The surface this nanobody covers on its target, a PqqD family protein from an unclassified Sorangiineae, consists of the edge of a β-strand, the loop that follows it and the face of a neighboring helix. It offers exposed backbone for hydrogen bonding, hydrophobic side chains to rest against and several acidic groups. All the structures and outcomes described here are computed, and none has been measured in an experiment.

Target sequence: MGIDADGRVLIAQNVHVREFDGELVILDLAKGDYFGINEIGARLWRGLEMGKSCAELARDLATEYDADPGLLLADLVALTDDFIAKGLVVPRASTG

Starting nanobody: DVQLVESGGGLVQAGGSLGLSCAASGTLGNVYSVGWYRQAPGKQREMVATSASDGSTNYADSAKGRFTISRDNAKNTVYLQMNSLKPEDTAVYYCNYVIRLRESLYKFYWGQGTQVTVSS

Folding the sequences together gives this model.
């Protein structure tokens, strides 16, 4: 089950991030897992932290990088689905 | 998942040599990089040497010319040859694998560490 393009997420409890050269290291203290995301993934993570949806982020980043927003949206949704599958973010419980 | 087991640590005299190895088991997937880190008492964990999948290596200044990282992909094993050891190299040494899960996402795995003690 994938996140809707307009869906929003919350960062999971006990997840902490540290930035190295535009990339993020994500620490899940509950499970003891460490993840890294590259510079583009870091832009997604920070946007999700701010409460933005993948659709909003795809529009913002497509303009900034002069990129195809539909392809970018698909990539952002897929990466957000991975964050959900790894327990790093959770879909917002309310549909509102 | 991936399990890492370090070995080869021990007590050695200053000026001596020691070889560390790290055996990886489990489902490795796409290995992006491997490396060695160390943590001395009262200090933060620091990089010692890394080896990327493209064959490039990177060493901390304190290790250059004395330490050599190598890997045997057939055995899923990474090595650290340490020569001309100094008391300041005393630390717990941890091996690290970085697995690429997708283009933008990778997962870090760490071993439990092996103690290296260099006496003067």
């Amino acid at each position: 089950m994938g996140i809707d393009a307009d869906g929003r997420v919350l960062i999971a409890q006990n997840v902490h991030v540290r930035e190295f050269d535009g990339e993020l290291v994500i620490l899940d203290l509950a499970k003891g897992d460490y993840f890294g995301i590259n510079e583009i993934g870091a832009r997604l993570w920070r946007g999700l932290e701010m409460g933005k949806s993948c659709a909003e982020l795809a529009r913002d980043l497509a303009t900034e990088y002069d990129a195809d927003p539909g392809l970018l949206l698909a990539d952002l949704v897929a990466l957000t689905d991975d964050f959900i599958a790894k327990g790093l973010v959770v879909p917002r419980a309310s549909t509102g | 998942d991936v399990q890492l087991v370090e070995s080869g640590g021990g007590l050695v005299q200053a000026g001596g040599s020691l070889g560390l190895s790290c055996a990886a088991s489990g489902t490795l997937g796409n290995v992006y990089s491997v490396g060695w880190y160390r943590q001395a008492p009262g200090k933060q964990r620091e990089m010692v040497a890394t080896s990327a999948s493209d064959g490039s290596t990177n060493y901390a200044d304190s290790a250059k010319g004395r330490f050599t990282i190598s890997r045997d992909n057939a055995k899923n094993t990474v090595y650290l040859q340490m020569n001309s050891l100094k008391p300041e190299d005393t630390a717990v040494y941890y091996c690290n694998y970085v697995i690429r899960l997708r283009e933008s996402l990778y997962k870090f795995y760490w071993g439990q560490g092996t103690q290296v003690t260099v006496s003067s």

Numbering runs sequentially along each chain and follows no antibody scheme. Every residue discussed with a number above 100 is the binder's, and the others are the target's.

The binder starts out with its CDR3 loop lying along the target strand. S104, Y106 and F108 pair their backbones with target N38, G36 and Y34, respectively. L105 reaches the hydrophobic patch between strand and helix, R102 and K107 form salt bridges, and framework residue W110 rests on Y34. Each variant is compared with the parent sequence, meaning the best design up to that point.

## Variant 1: L101N and Y106F

Binder L101 only grazes target F35 and K86, while Y106 lies against G36 and shares backbone hydrogen bonding with it. In the model, L101N with Y106F renders the binder far less sticky toward the target. No reliable binding pose emerges, so there are no new contacts to read. L101 may matter to the shape of the loop, but this pair cannot separate that from the loss of the tyrosine hydroxyl.

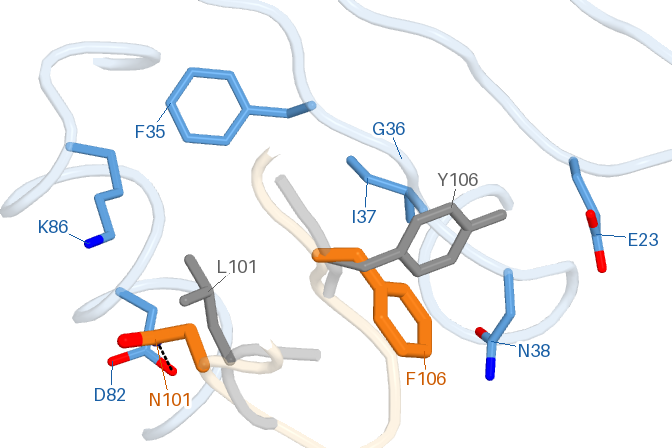
L101N and Y106F near target F35, G36 and K86, with old side chains in gray, new ones in orange and target residues in blue. The close-ups each come from a single predicted structure, whose polar contacts are dashed; the text goes by what most predictions agree on, which may be fewer bonds.

## Variant 2: E103S and K107M

E103 hardly meets target N38, whereas K107 leans on D33 and F35 and forms a salt bridge with D33. E103S with K107M may make the binder less potent than the parent sequence. The complex is too uncertain to interpret. Methionine keeps much of lysine's reach but has no charge, so losing the salt bridge is a plausible cause.

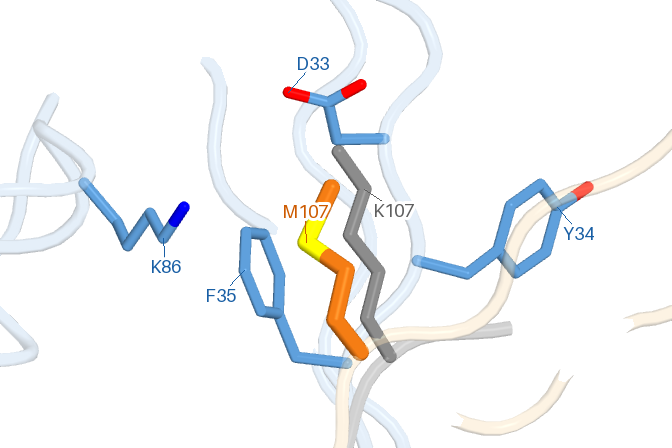
K107M beside target D33, Y34 and F35.

## Variant 3: Y106S and K107F

These neighbors both sit on the target strand, Y106 over G36 and K107 against D33 and F35. Y106S with K107F is expected to weaken binding greatly, and the model cannot place the binder with confidence. Serine leaves little to cover G36 and phenylalanine cannot pair with an acid, so either swap could be responsible.

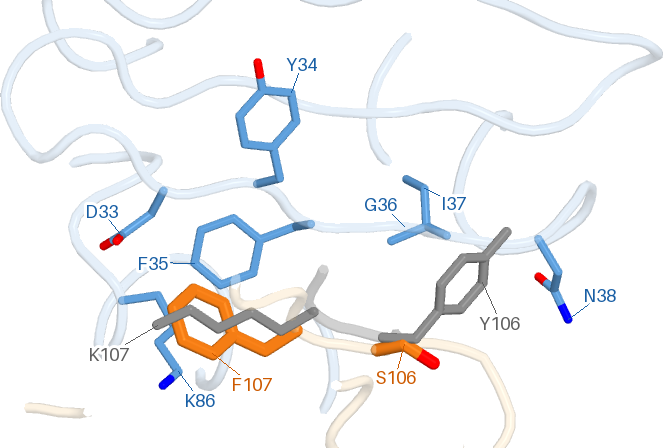
Y106S and K107F along target D33, F35 and G36.

## Variant 4: L101I and R102I

L101 lies at the fringe of the contact, while R102 stretches across target A78 and L79 to make a salt bridge with D82. As modelled, L101I with R102I leaves the binder much less sticky, with no dependable pose. Isoleucine offers D82 no polar partner, and consecutive β-branched residues may also constrain the loop.

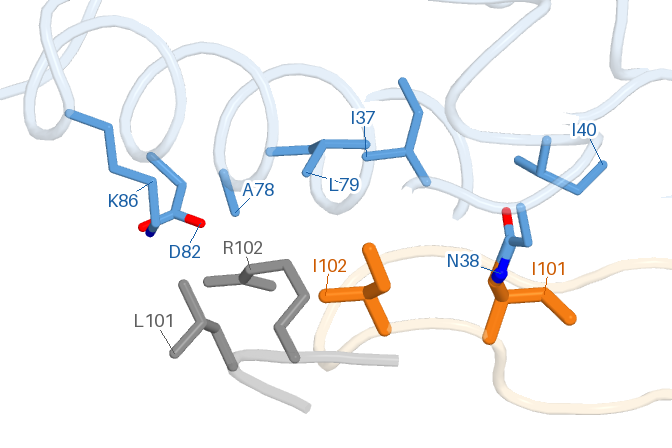
L101I and R102I near target A78, L79, D82 and K86.

## Variant 5: E103L and K107M

E103, which brushes target N38, becomes leucine, and K107, the partner of D33, again becomes methionine. The pair may render the binder far less potent than the parent sequence. The predicted placement is again unreliable. Since the drop exceeds that of variant 2, leucine appears to suit position 103 less than serine does in this background.

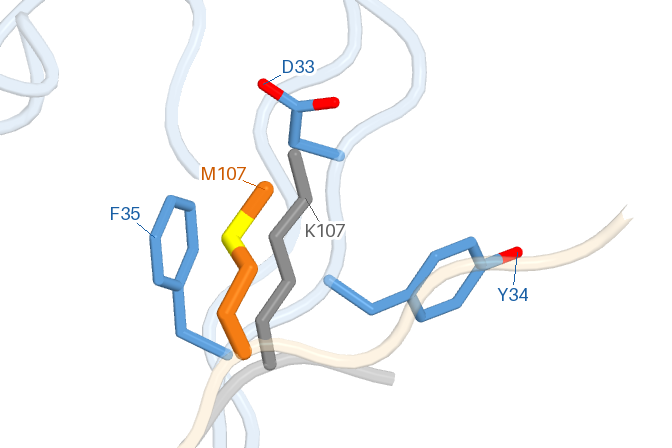
K107M next to target D33, Y34 and F35.

## Variant 6: L105V and Y106G

L105 nestles among target F35, I37 and L79, and Y106 covers G36. L105V with Y106G is expected to weaken binding sharply. The model finds no convincing complex. Both swaps remove bulk from the middle of the interface, and glycine probably also loosens a stretch of backbone that needs to stay extended.

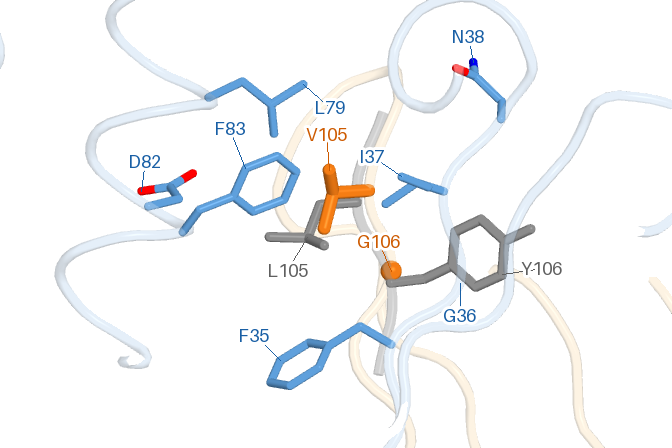
L105V and Y106G near target F35, G36, I37 and L79.

## Variant 7: R102N and Y106F

R102 lies on target A78 and L79 and pairs with D82, and Y106 sits on G36. In the prediction, R102N with Y106F renders the binder stickier toward the target, and this becomes the parent sequence.

N102 hydrogen-bonds to D82, while F106 keeps the backbone pairing and the packing at G36. Elsewhere, L101 now contacts K86, E103 makes a backbone hydrogen bond to N38, and L105 trades L79 for F83. The loop may settle better with a shorter residue at 102, though neither swap is tested alone. Y106F is evidently acceptable here, which casts suspicion on L101N in variant 1.

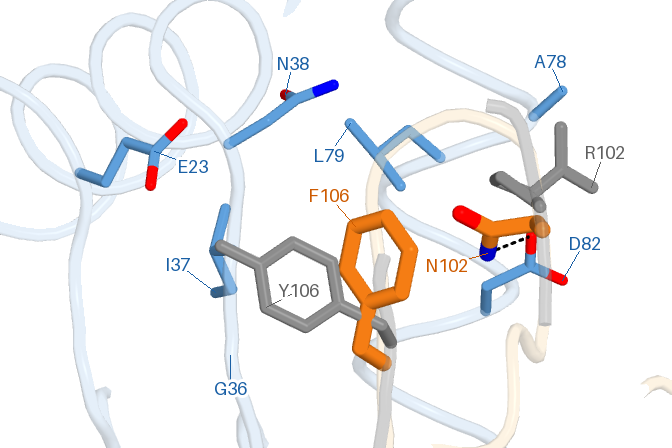
R102N and Y106F with target G36, A78, L79 and D82.

## Variant 8: F108I

F108 pairs its backbone with target Y34 and spreads its ring over Y34, F35 and G36. F108I may make the binder more potent than the parent sequence, and the swap is carried forward. I108 retains the backbone pairing and touches Y34 and F35 but not G36, while L101 loses its contact with K86. The contacts do not explain the gain. One possibility is that isoleucine, which favors β-strands, steadies this segment.

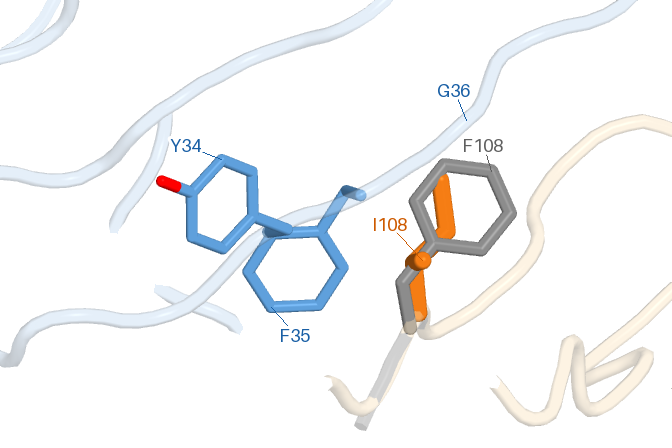
F108I against target Y34, F35 and G36.

## Variant 9: E103D and F106I

E103 has a backbone hydrogen bond to target N38, and F106 lies over G36. E103D with F106I is expected to weaken binding greatly. The new residues keep those contacts, but I108 loses its packing on F35. That small change hardly accounts for the drop. Isoleucine may cover G36 less well than a ring does, or aspartate may disturb the loop.

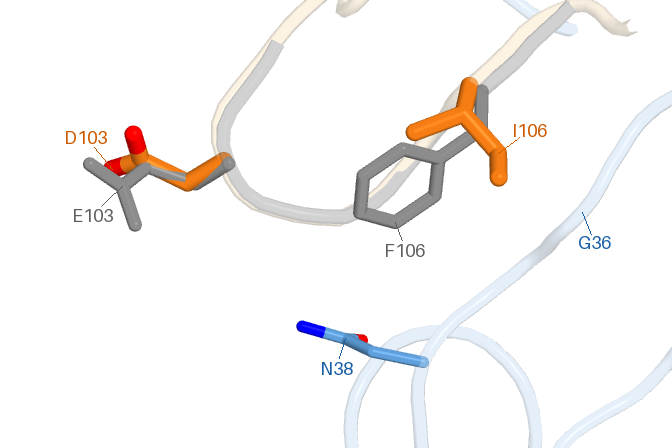
E103D and F106I near target G36 and N38.

## Variant 10: F106L

Only F106 changes here, at its site of packing and backbone pairing with target G36. In the model, F106L renders the binder far less sticky, and no trustworthy pose remains. Because this swap is isolated, it suggests that hydrophobicity alone is not enough. Glycine has no side chain, so it leaves a flat stretch of backbone that an aromatic ring probably covers best.

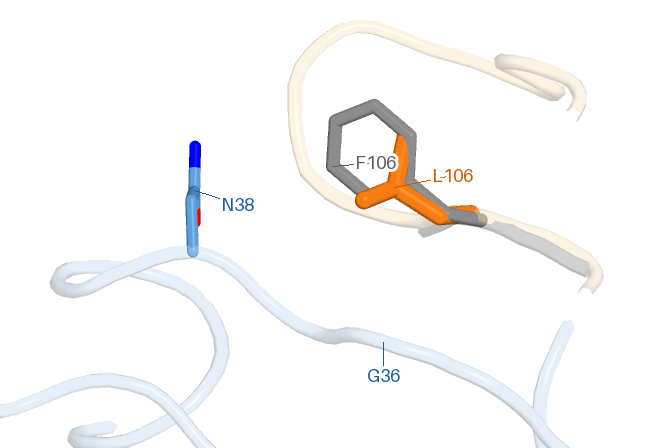
F106L beside target G36 and N38.

## Variant 11: S104N and K107N

In the parent sequence, S104 hydrogen-bonds to target N38, through backbone pairing among other links, and touches L79. K107 contacts F35 and bridges to D33. S104N with K107N may leave the binder much less potent.

N104 keeps the hydrogen bonds and adds packing on N38, and I108 gains contact with G36. N107, however, touches only F35. The missing salt bridge is the most visible cost, although the larger residue at 104 may also contribute.

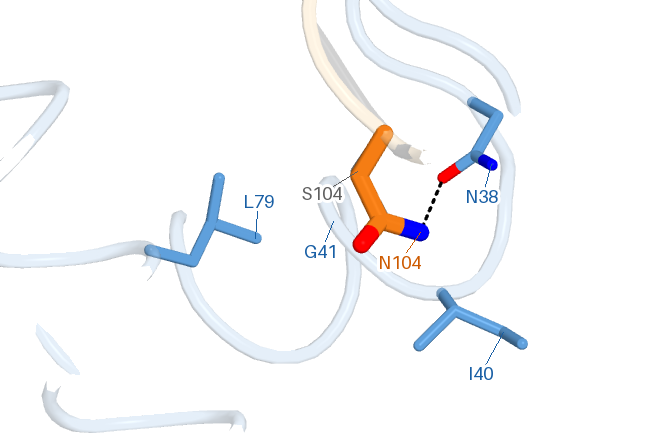
S104N among target N38, I40, G41 and L79.

## Variant 12: F106Y and I108F

F106 on target G36 and I108 on Y34 and F35 both return to their starting residues. F106Y with I108F is expected to weaken binding. Backbone pairing survives at both positions, and F108 reaches G36 again. The result agrees with variant 8 in suggesting that the extra reach of F108 brings no benefit, but the hydroxyl's share is not isolated.

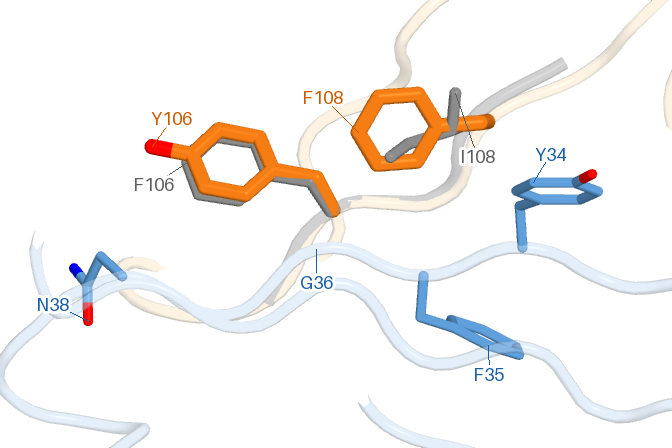
F106Y and I108F along target Y34, F35 and G36.

## Variant 13: E103D and L105Y

E103 meets target N38 through a backbone hydrogen bond, and L105 sits among F35, I37 and F83. As computed, E103D with L105Y renders the binder far less sticky, with its position on the target unresolved. Tyrosine may be too large and polar for this patch. E103D also appears in variant 9, however, so it remains a suspect.

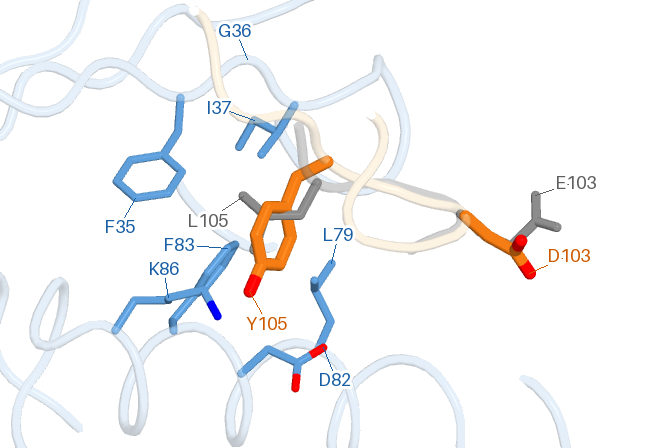
E103D and L105Y with target F35, I37, L79 and F83.

## Variant 14: S104G and L105T

S104 is hydrogen-bonded to target N38 and touches L79, next to the hydrophobic contacts of L105 with F35, I37 and F83. S104G with L105T may render the binder far less potent than the parent sequence. The model settles on no clear pose. Glycine removes a hydroxyl and adds flexibility, while threonine is probably too short and polar to stand in for leucine.

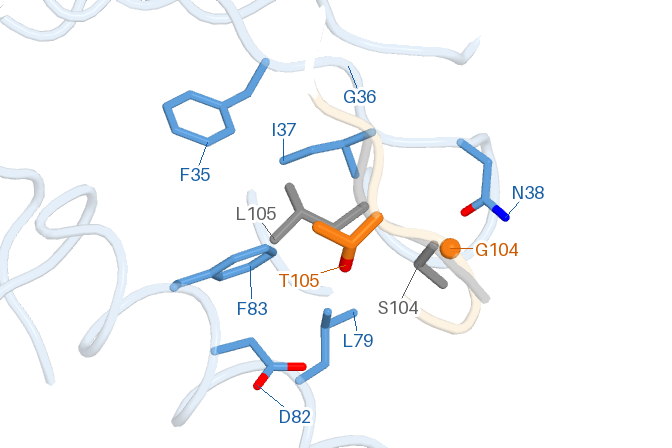
S104G and L105T laid onto the earlier design's pose, near target F35, I37, N38 and F83.

## Variant 15: N102K and S104L

N102 hydrogen-bonds to target D82, and S104 bonds to N38 while resting on L79. N102K with S104L is expected to weaken binding markedly.

K102 forms a salt bridge with D82, and K107 gains contact with Y34. Yet L104 packs on N38 and L79 without hydrogen bonding, E103 loses its bond to N38, and L105 leaves I37 and F83. The bulky leucine may be prying the loop away, at a cost the new salt bridge does not repay.

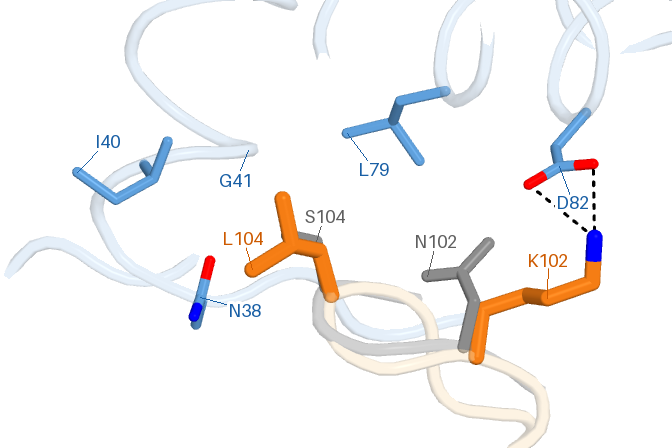
N102K and S104L near target N38, L79 and D82.

## Variant 16: S104L and I108L

S104, the partner of target N38, and I108, which lies on Y34 and F35, both become leucine. In the prediction, the pair makes the binder much less sticky.

L104 keeps the backbone pairing and packs on N38 and L79, but serine's additional hydrogen bond is gone. L108 reproduces the contacts of isoleucine, L101 gains K86 and L105 gains D82. Together with variants 11 and 15, this hints that position 104 has little room, though leucine at 108 also lacks β-branching.

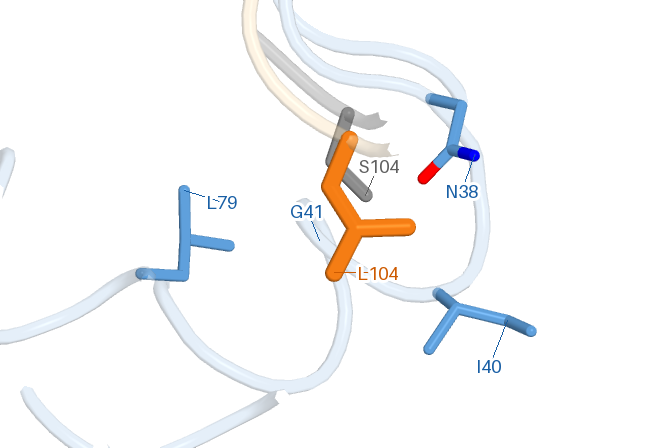
S104L among target N38, I40, G41 and L79.

## Variant 17: L105M and K107D

L105 contacts target F35, I37 and F83, and K107 contacts F35 and pairs with D33. L105M with K107D may leave the binder far less potent than the parent sequence. M105 preserves the hydrophobic contacts and extends to K86, whereas D107 retains only F35. Charge reversal is the likelier cause, since it removes the salt bridge and puts an acid near D33.

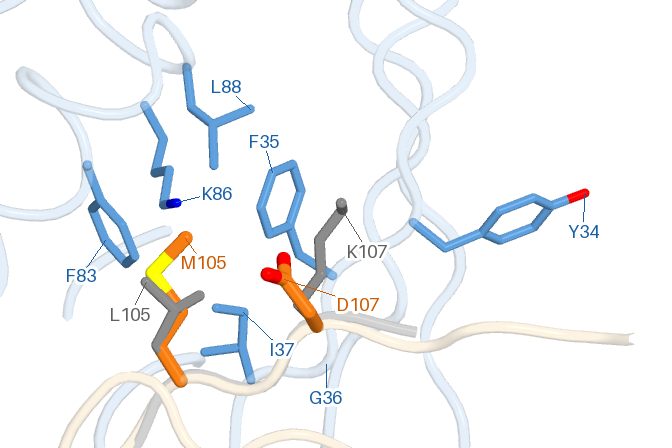
L105M and K107D near target F35, I37, F83 and K86.

## Variant 18: N102S and F106Y

N102 supplies a hydrogen bond to target D82, and F106 covers G36. N102S with F106Y is expected to leave binding about as it is, so the parent sequence stays. S102 still bonds to D82, and Y106 keeps the contacts with G36. Unless the swaps offset each other, 102 accepts another small polar residue and 106 accepts either ring.

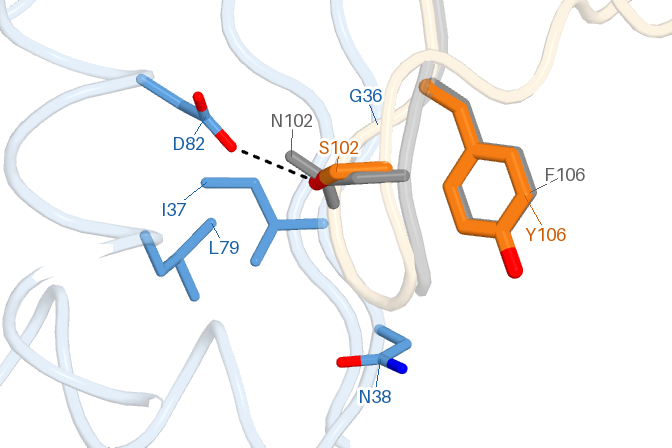
N102S and F106Y with target G36, N38 and D82.

## Variant 19: N102Q and E103K

N102 bonds to target D82, while E103 contacts N38 only through a backbone hydrogen bond. In the model, N102Q with E103K renders the binder stickier toward the target, and both swaps are kept.

Q102 maintains the bond to D82. K103 keeps the one to N38 and adds a salt bridge with D75, although L105 loses contact with I37 and F83. Replacing an acid with a base beside an acidic helix plausibly helps, but the glutamine may share the credit.

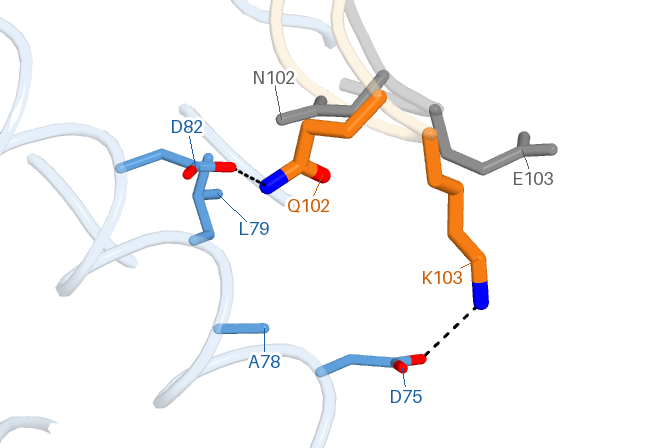
N102Q and E103K facing target D75, A78, L79 and D82.

## What this target wants from a binder

The best design overall is variant 19, which differs from the start by R102Q, E103K, Y106F and F108I. It is predicted to bind far better than the starting nanobody, and its interface is modelled with confidence.

Final nanobody: DVQLVESGGGLVQAGGSLGLSCAASGTLGNVYSVGWYRQAPGKQREMVATSASDGSTNYADSAKGRFTISRDNAKNTVYLQMNSLKPEDTAVYYCNYVIRLQKSLFKIYWGQGTQVTVSS

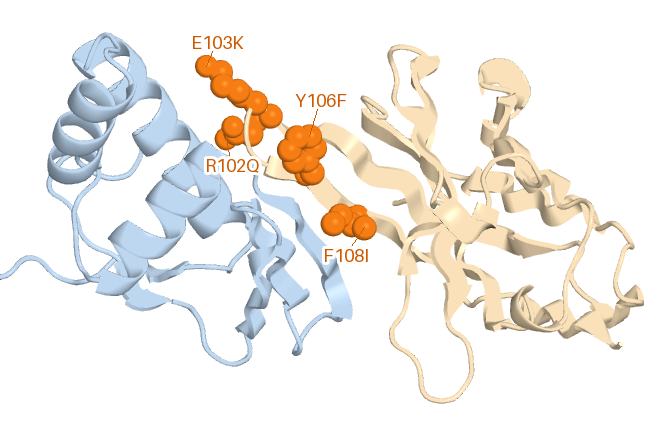
The whole final complex, with the target in pale blue, the binder in pale orange and the side chains that differ from the start as orange spheres.

The predictions favor a CDR3 that runs along the target strand, pairing the backbones of 104, 106 and 108 with N38, G36 and Y34. Single swaps give the clearest lessons: an aromatic ring is preferred to leucine at 106, and isoleucine to phenylalanine at 108.

The remaining preferences are inferred from paired swaps. The models favor a small serine at 104 beside target N38, and leucine at 105 against F35 and L79. L101 on F35 and W110 on Y34 complete the hydrophobic contact, though W110 is never varied. The target's acids are best met by lysine at 107 for D33, lysine at 103 for D75 and a neutral hydrogen-bond donor at 102 for D82.

The predictions argue against removing or reversing the charge at 107, enlarging 104, replacing the leucines at 101 and 105, or giving up the ring at 106. They also discourage adding contacts for their own sake, since several variants touch new target residues and are still computed to bind much more weakly.